Scientist: The target is a bacterial type II toxin-antitoxin system toxin of the RelE/ParE family: MTPVRFLRDAQRELVETARYYERCSSGLGGSFLDEIARVVEFLSNHPEAGRPLGSGYRRLLAQRFPYALIYRVTDKGVICVAVAHARRDPGYWRRRNRRST

The starting binder is a nanobody: QVQLQESGGGLVQAGDSLRLSCAASGRTFNIRDMGWFRQAPGKEREFVAGIILALNLTHYADFVKGRFTISRDNVKNTVYLQMNSLKPEDTAVYYCAAADRVSYNSNAGSWDYWGQGTQVTVSS

Backbone model:
């Protein structure tokens, strides 16, 4: 299984989105994070499954929530750079590579 | 069918550090979330810290203010609570908890399994 980790900005997006859903309905934040956990498990077994976005990035949509993992595959594993709403401006996350690994 | 066993509690002085451990056994393959709660005499049980295992994502109650850190052993079904800069108001029974779903909600009712608790007493 290939390791999957999140950049700090992507972790912040996970938390903010979970808080948003929890305000909508009790338990929905947990459901969102559970879905992301399932996507991470799938990626650890199928790192090339996401749609290529160029420059080594890939995009994999969650099934139950309108969010995608934006990631790249490295020698040491998968690095998720963003947890992005499907309708958000494409590419807003591209500057994140310059801040951390 | 999940058993949780806390250890590491005791009596310490204000300003000291203490590390709690929680070992999970039994049917642990379905556990998705682990965390710590505490209960002081006369008060309701309150959330302290949690970790979502598949995401390695930690979260904390506001009163922690960076003093406590939850972590886990990569090989064992064990989580830890490192407690630094302890204060007398941290005196409580500390409970390990686990859930078969991501229990991001800090409400105790969302957690499926509980340990027996370990006493932490901080004297001034």
């Amino acid at each position: 299984m290939t390791p999957v980790r999140f950049l700090r900005d992507a972790q912040r997006e996970l938390v903010e989105t979970a808080r948003y859903y929890e305000r909508c309905s009790s338990g929905l934040g947990g459901s969102f994070l559970d879905e992301i956990a399932r996507v991470v498990e799938f990626l650890s077994n199928h790192p090339e499954a996401g749609r290529p976005l160029g420059s080594g990035y890939r995009r994999l949509l969650a099934q139950r929530f309108p969010y995608a993992l934006i990631y790249r595959v490295t020698d040491k594993g998968v690095i998720c750079v963003a947890v992005a709403h499907a309708r958000r401006d494409p590419g807003y996350w591209r500057r994140r590579n310059r801040r951390s690994t | 069918q999940v058993q949780l066993q806390e250890s590491g509690g005791g009596l310490v002085q204000a300003g000291d550090s203490l590390r709690l451990s929680c070992a999970a056994s039994g049917r642990t393959f379905n556990i998705r979330d682990m965390g710590w709660f505490r209960q002081a005499p006369g008060k309701e049980r309150e959330f302290v810290a949690g970790i979502i295992l598949a995401l390695n994502l930690t979260h904390y109650a506001d009163f922690v203010k960076g003093r406590f850190t939850i972590s886990r052993d990569n090989v064992k079904n064990t989580v830890y609570l490192q407690m630094n800069s302890l204060k007398p108001e941290d005196t409580a029974v500390y409970y390990c908890a686990a859930a078969d779903r991501v229990s991001y909600n800090s409400n105790a009712g969302s957690w499926d399994y509980w340990g027996q608790g370990t006493q932490v007493t901080v004297s001034s």

Where do they meet?

Colleague: On a mostly helical face of the target. The binder's CDR2 covers a hydrophobic patch around target L33, CDR3 lies against L33 and target A18, and CDR1 reaches acidic target D34. Numbering is sequential along each chain, without antibody conventions. Every structure and outcome here is computed, and none is measured.

Scientist: With the starting design as the reference, what does S103V in CDR3 do?

Colleague: It is predicted to boost binding, and becomes the reference. Neither serine nor valine makes a lasting target contact, so the interface offers no direct explanation. A branched side chain might restrict the loop's motion, but that is conjecture.

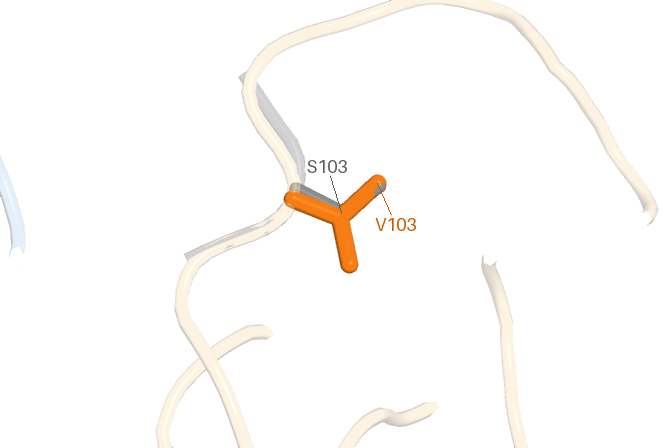
Binder substitution S103V, with the old side chain gray and the new one orange; target residues, blue in these close-ups, are too distant to appear here. Throughout, dashed lines are the polar contacts of just the one model drawn; the text counts only contacts that most of the models share.

Scientist: What about N56E in CDR2?

Colleague: Predicted affinity is about the same, and the reference stays. Neither side chain engages the target steadily, which may be why the added negative charge matters so little.

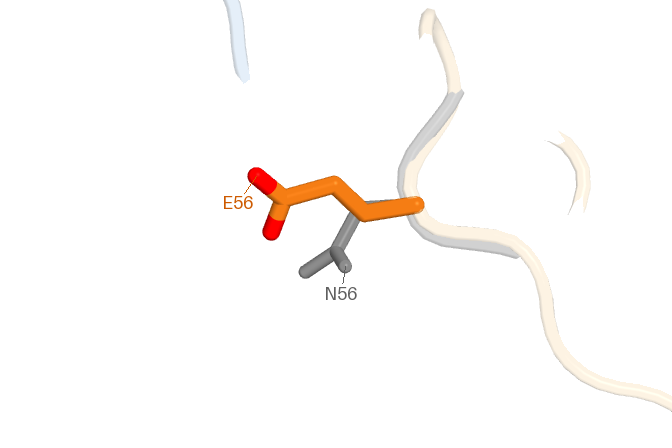
Binder substitution N56E, with no target residue near enough to draw.

Scientist: How does R32K+I52V+D100T+N105S fare?

Colleague: It comes out level in the prediction and is not kept. In CDR1, R32 forms salt bridges with target D34 and E41 but lies near the like-charged target R38. Lysine keeps only the D34 bridge and avoids that repulsion. In CDR2, the shorter V52 just grazes target L33, which isoleucine rests against. CDR3 positions 100 and 105 stay out of contact. Small gains and losses may cancel.

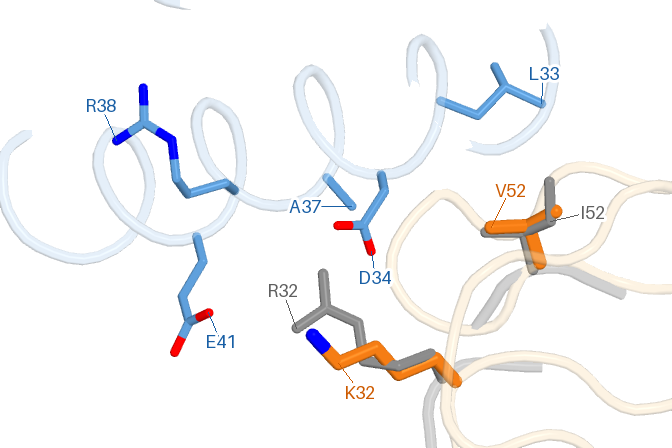
Binder substitutions R32K and I52V beside target L33, D34, R38 and E41.

Scientist: And R32W+A54Y+L57A+V102I?

Colleague: That is predicted to bind far worse, with no reliable placement on the target. Tryptophan cannot reproduce R32's salt bridges, and tyrosine is much larger than the CDR2 alanine lying against target A37. Alanine shortens L57, which covers target V15 and L33, while isoleucine enlarges V102 beside target G30, L33 and D34. Any of these could contribute.

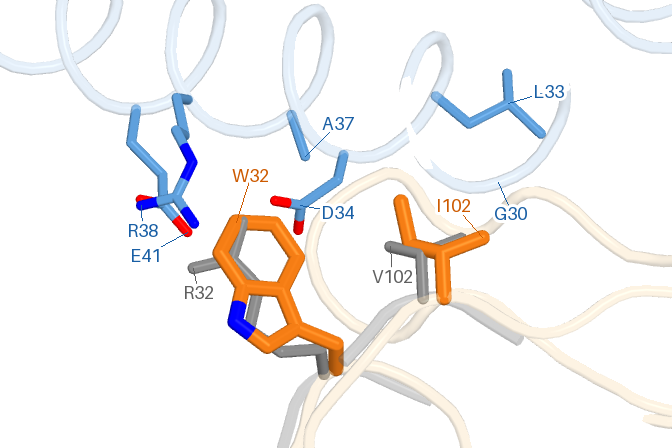
Binder substitutions V102I and R32W, laid onto the earlier pose near target G30, L33, D34 and E41.

Scientist: What happens with R32Y+A54W+V102K+Y104L?

Colleague: It falls far behind in the prediction, and its pose is too uncertain to read new contacts from. Position 32 again loses its charge and 54 gains a large ring. In CDR3, lysine brings charge next to hydrophobic target L33, and leucine removes the ring resting on target A18 and L33. Their effects cannot be separated.

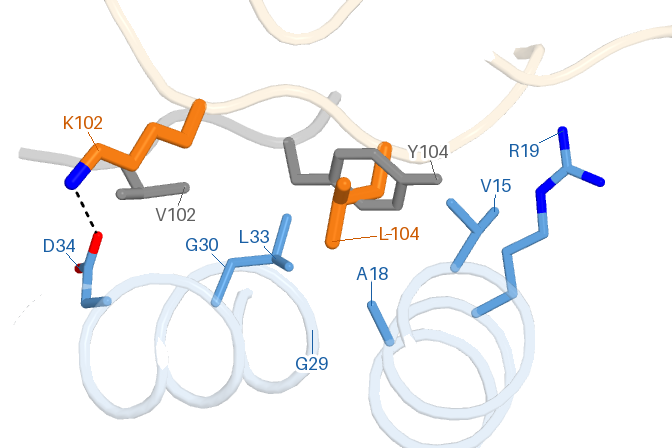
Binder substitutions Y104L and V102K near target A18, G30, L33 and D34.

Scientist: What does D100N do alone?

Colleague: It is expected to make little difference, so the reference stands. Neither residue has a steady target partner, and this CDR3 position appears not to need its negative charge.

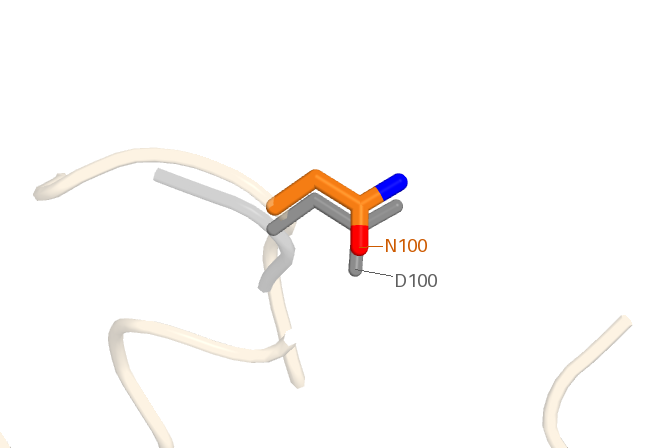
Binder substitution D100N, with no target residue within drawing range.

Scientist: And V102H?

Colleague: Predicted affinity is lower, so valine stays. Histidine keeps contact with target L33 and D34 and adds a hydrogen bond to D34, but loses target G30. Meanwhile, binder A54 leaves target A37, and binder L55 loses target F6 and L33. The larger ring probably disturbs how CDR2 sits, costing more than the hydrogen bond returns.

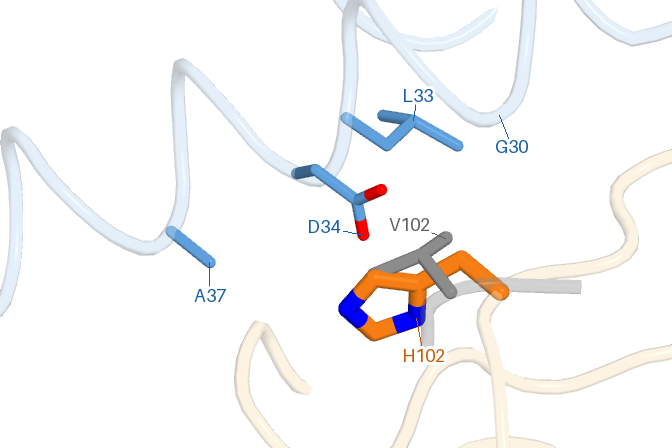
Binder substitution V102H beside target G30, L33, D34 and A37.

Scientist: How about R32N+L55F+L57Q+Y104W?

Colleague: It is expected to hurt greatly, and no dependable pose emerges. In the reference, L55 nestles among target F6, L33, I36, A37 and V40, where a rigid phenyl ring may fit poorly. Glutamine makes position 57 polar, asparagine removes the charge at 32, and tryptophan enlarges the ring at 104. No single substitution can be blamed.

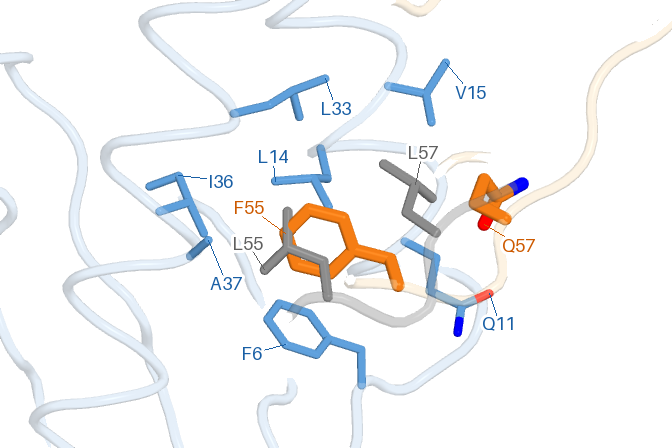
Binder substitutions L55F and L57Q among target F6, V15, L33, I36 and A37.

Scientist: What is the result for L55G+L57I+Y104E?

Colleague: It is predicted to diminish binding sharply, and the binder's position is again unresolved. Glycine removes the side chain filling the target's hydrophobic patch, isoleucine changes the shape offered to target V15, and glutamate puts charge where a ring covers target A18 and L33. Lost nonpolar burial is a plausible cause.

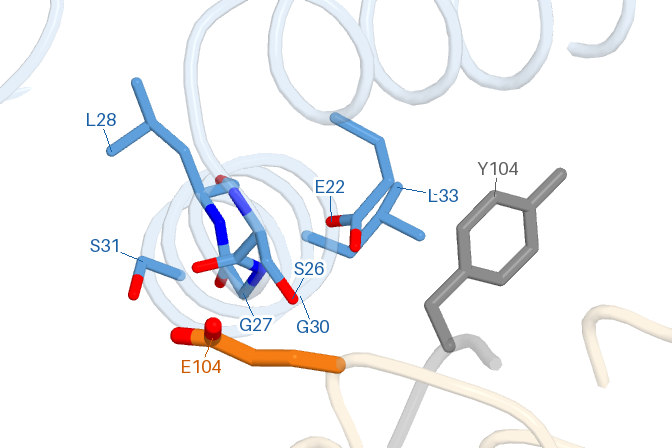
Binder substitution Y104E, laid onto the earlier pose near target E22, G30 and L33.

Scientist: And R32K+D33E+N56E+D100T?

Colleague: This variant comes out ahead in the prediction and becomes the reference. Binder K32 bridges only to target E41, without arginine's closeness to target R38, and the backbone of binder V102 gains a hydrogen bond to target D34. Binder E56 brushes target Q11, while binder positions 33, in CDR1, and 100 still lack steady contacts. The rearranged polar contacts may explain the gain. D33E is the only substitution not seen in an earlier neutral variant, but it could depend on the others.

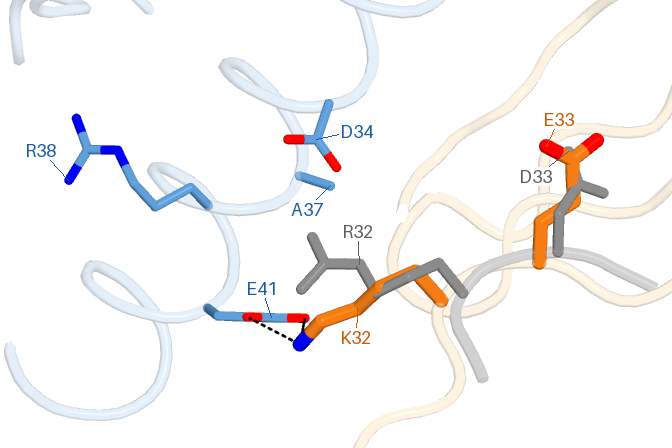
Binder substitutions R32K and D33E near target D34, A37, R38 and E41.

Scientist: From that reference, what does K32F+L57R+V103M+Y104V do?

Colleague: Predicted affinity is much lower, with no trustworthy pose. Phenylalanine cannot form the salt bridge to target E41. Arginine brings charge to where L57 meets target Q11, V15 and L33, and valine offers less surface than Y104 to target A18 and L33. Methionine replaces a valine that only skims target G30. Several contacts are probably compromised together.

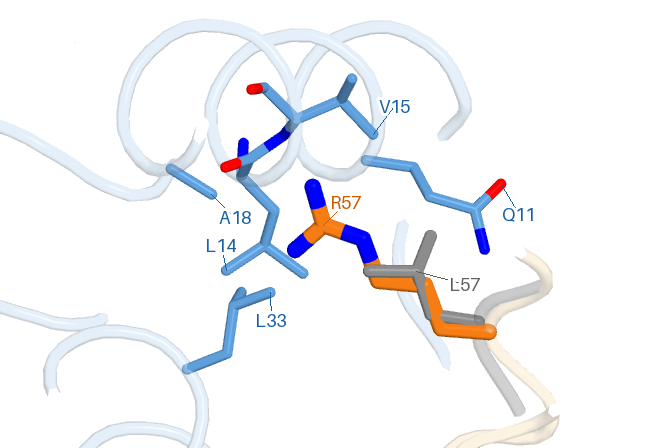
Binder substitution L57R, laid onto the earlier pose beside target Q11, V15 and L33.

Scientist: How does I52Y+A54P+L57Y+Y104F compare?

Colleague: It is predicted to bind much worse, and the pose moves. Y52 keeps target L33 and adds hydrogen bonds to L33 and D34, while F104 extends to target R19, E22 and G29. But P54 hardly reaches target A37, and Y57 retains only target V15. Binder L55 trades target F6 for L14, K32 switches from target E41 to D34, and V102 loses its backbone hydrogen bond. The new contacts apparently cannot make up for the displaced ones.

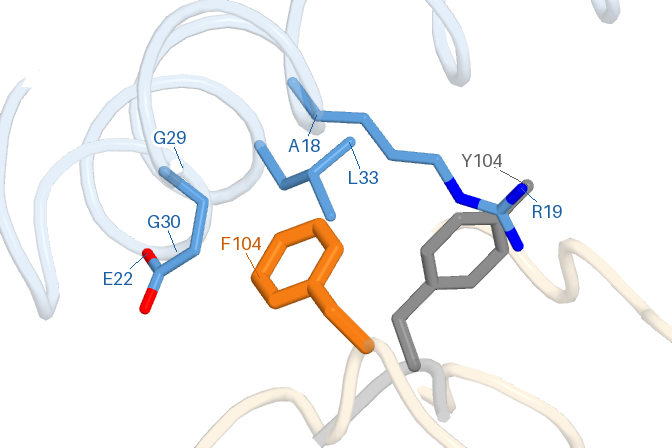
Binder substitution Y104F near target A18, R19, E22 and L33, with the old binder laid onto the new pose.

Scientist: What about I52H+L57S+Y104F+N105D?

Colleague: It is expected to hurt substantially. H52 still meets target L33, F104 adds target V15 and a backbone hydrogen bond with target R19, and position 105 stays unengaged. However, the small, polar S57 loses target L33 and only skims V15. Binder A54 leaves target A37, K32 swaps target E41 for D34, and V102's hydrogen bond disappears. Weaker hydrophobic coverage by CDR2 may be responsible.

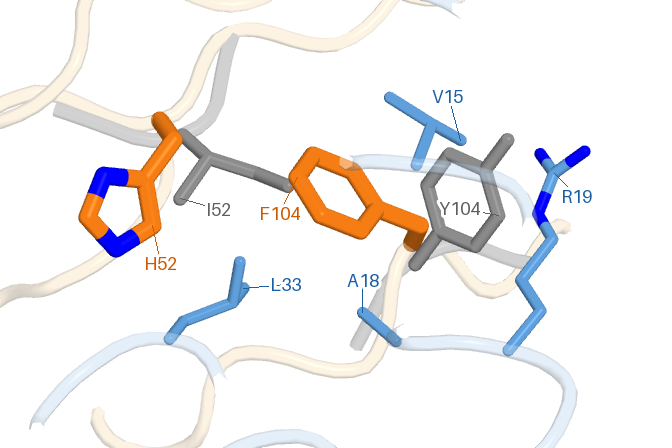
Binder substitutions Y104F and I52H near target V15, A18, R19 and L33, with the old binder laid onto the new pose.

Scientist: And I52F+A54L+V103L+N105H?

Colleague: That ends up far behind in the prediction. F52 keeps target L33 and L54 keeps target A37, while L103 and H105 have no steady contacts. Yet both original CDR2 leucines, L55 and L57, lose target L33, and binder K32 loses its salt bridge. The extra bulk at 52 and 54 may prop the loop away from the helix.

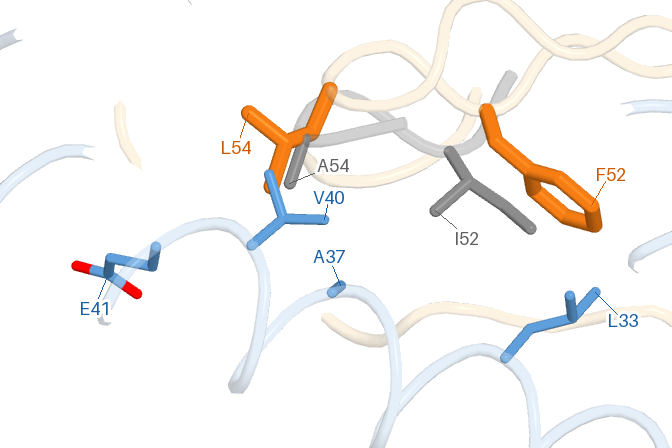
Binder substitutions A54L and I52F against target L33, A37, V40 and E41.

Scientist: What comes of N30S+Y104W+N105S?

Colleague: It is predicted to bind better and takes over as the reference. W104 keeps tyrosine's contacts with target A18 and L33 and adds target R19 and G29. A broad indole suits a surface of small residues and the aliphatic stem of an arginine. Binder positions 30, in CDR1, and 105 make no steady contact before or after. Tryptophan is thus the likeliest contributor, though it is not isolated, and it also appears in the earlier variant that alters R32, L55 and L57 and falls far behind.

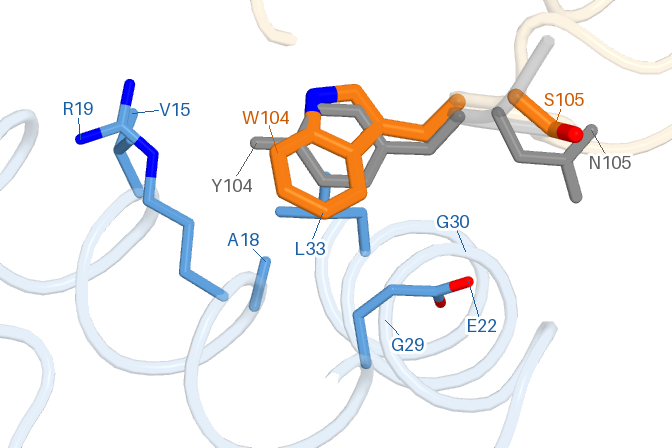
Binder substitutions Y104W and N105S near target A18, R19, G29 and L33.

Scientist: How does R101N in CDR3 do?

Colleague: Its predicted affinity is far lower. Arginine only grazes target D34, whereas asparagine meets target E22 in a shifted pose. Binder K32 moves from target E41 to D34, and A54 loses target A37 and E41, although L55 and W104 pick up target L14 and V15 respectively. R101's slight contact hardly explains this, so it may help hold the loop or the binder's orientation.

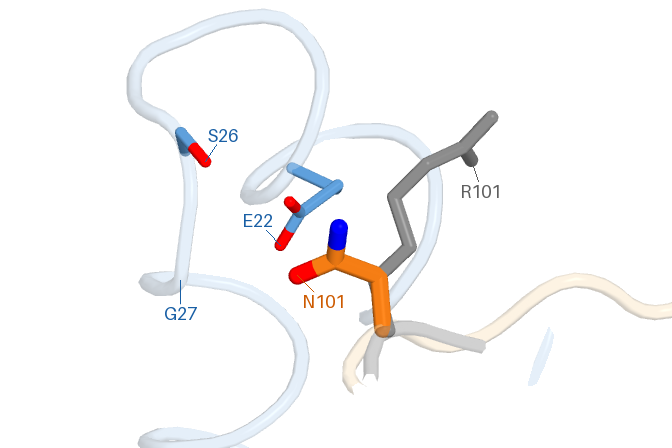
Binder substitution R101N near target E22, S26 and G27, with the old binder laid onto the new pose.

Scientist: And K32Y+A54Y+L55W+V102W?

Colleague: It is predicted to diminish binding greatly. Y32 replaces the salt bridge to target E41 with a hydrogen bond to D34. Y54 keeps target A37, and W55 adds target L14 to leucine's contacts. As the pose shifts, W102 leaves target D34 and spreads toward A18, R19 and E22. Binder W104 loses target A18, and I52 and L57 lose target L33. The large rings seem to crowd out their neighbours.

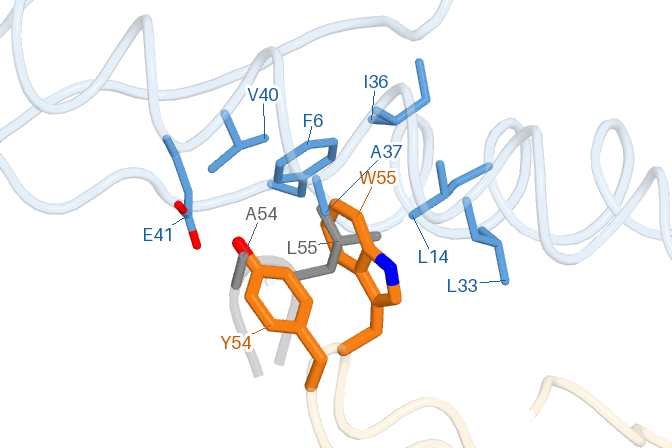
Binder substitutions L55W and A54Y among target F6, L14, L33, A37 and V40.

Scientist: What does R101F do?

Colleague: It comes out far behind in the prediction. Phenylalanine leaves target D34 for A18, R19, E22 and G29, and the binder repositions. Despite a new backbone hydrogen bond from binder V103 to target R19, K32 loses target E41, I52 loses target L33, and A54 loses target A37. A small polar residue and an aromatic one both shift the pose, suggesting that arginine's charge or reach helps maintain it.

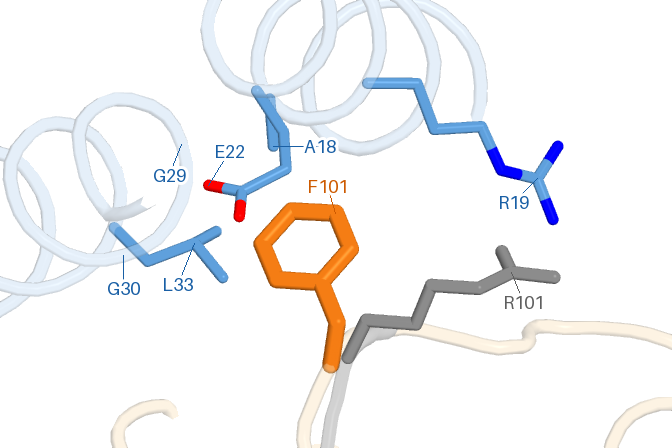
Binder substitution R101F near target A18, R19, E22 and G29, with the old binder laid onto the new pose.

Scientist: Which design is best overall?

Colleague: The one carrying N30S+R32K+D33E+N56E+D100T+S103V+Y104W+N105S. It is predicted to bind far better than the start, with a confidently modelled interface.

Its sequence is: QVQLQESGGGLVQAGDSLRLSCAASGRTFSIKEMGWFRQAPGKEREFVAGIILALELTHYADFVKGRFTISRDNVKNTVYLQMNSLKPEDTAVYYCAAATRVVWSSNAGSWDYWGQGTQVTVSS

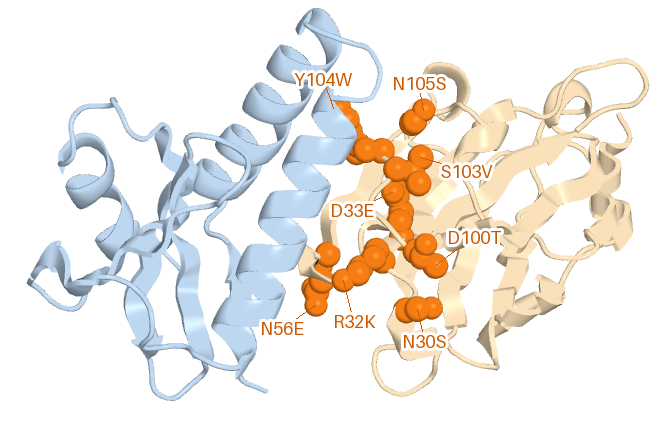
The final complex, with the target pale blue, the binder pale orange and side chains that differ from the start as orange spheres.

Scientist: So what does this target want from a binder?

Colleague: The predictions favor close hydrophobic coverage of target L33 by the binder's aliphatic I52, L55, L57 and V102. L55 also fills the patch of target F6, I36, A37 and V40, while L57 covers target Q11 and V15. They favor a small residue at binder 54 against target A37, and a compact valine at 102 whose backbone can bond to target D34. At the edges, they favor lysine at binder 32 facing target E41 and a broad aromatic at 104 over target A18, R19 and G29. Much of this evidence comes from combined substitutions.

Single substitutions support keeping binder R101 and V102 and using valine at 103, while 56 and 100 tolerate the polar changes tried. The predictions argue against crowding CDR2 with rings, shrinking its leucines or making them polar, removing the positive charge at binder 32, and adding a contact that unseats the others.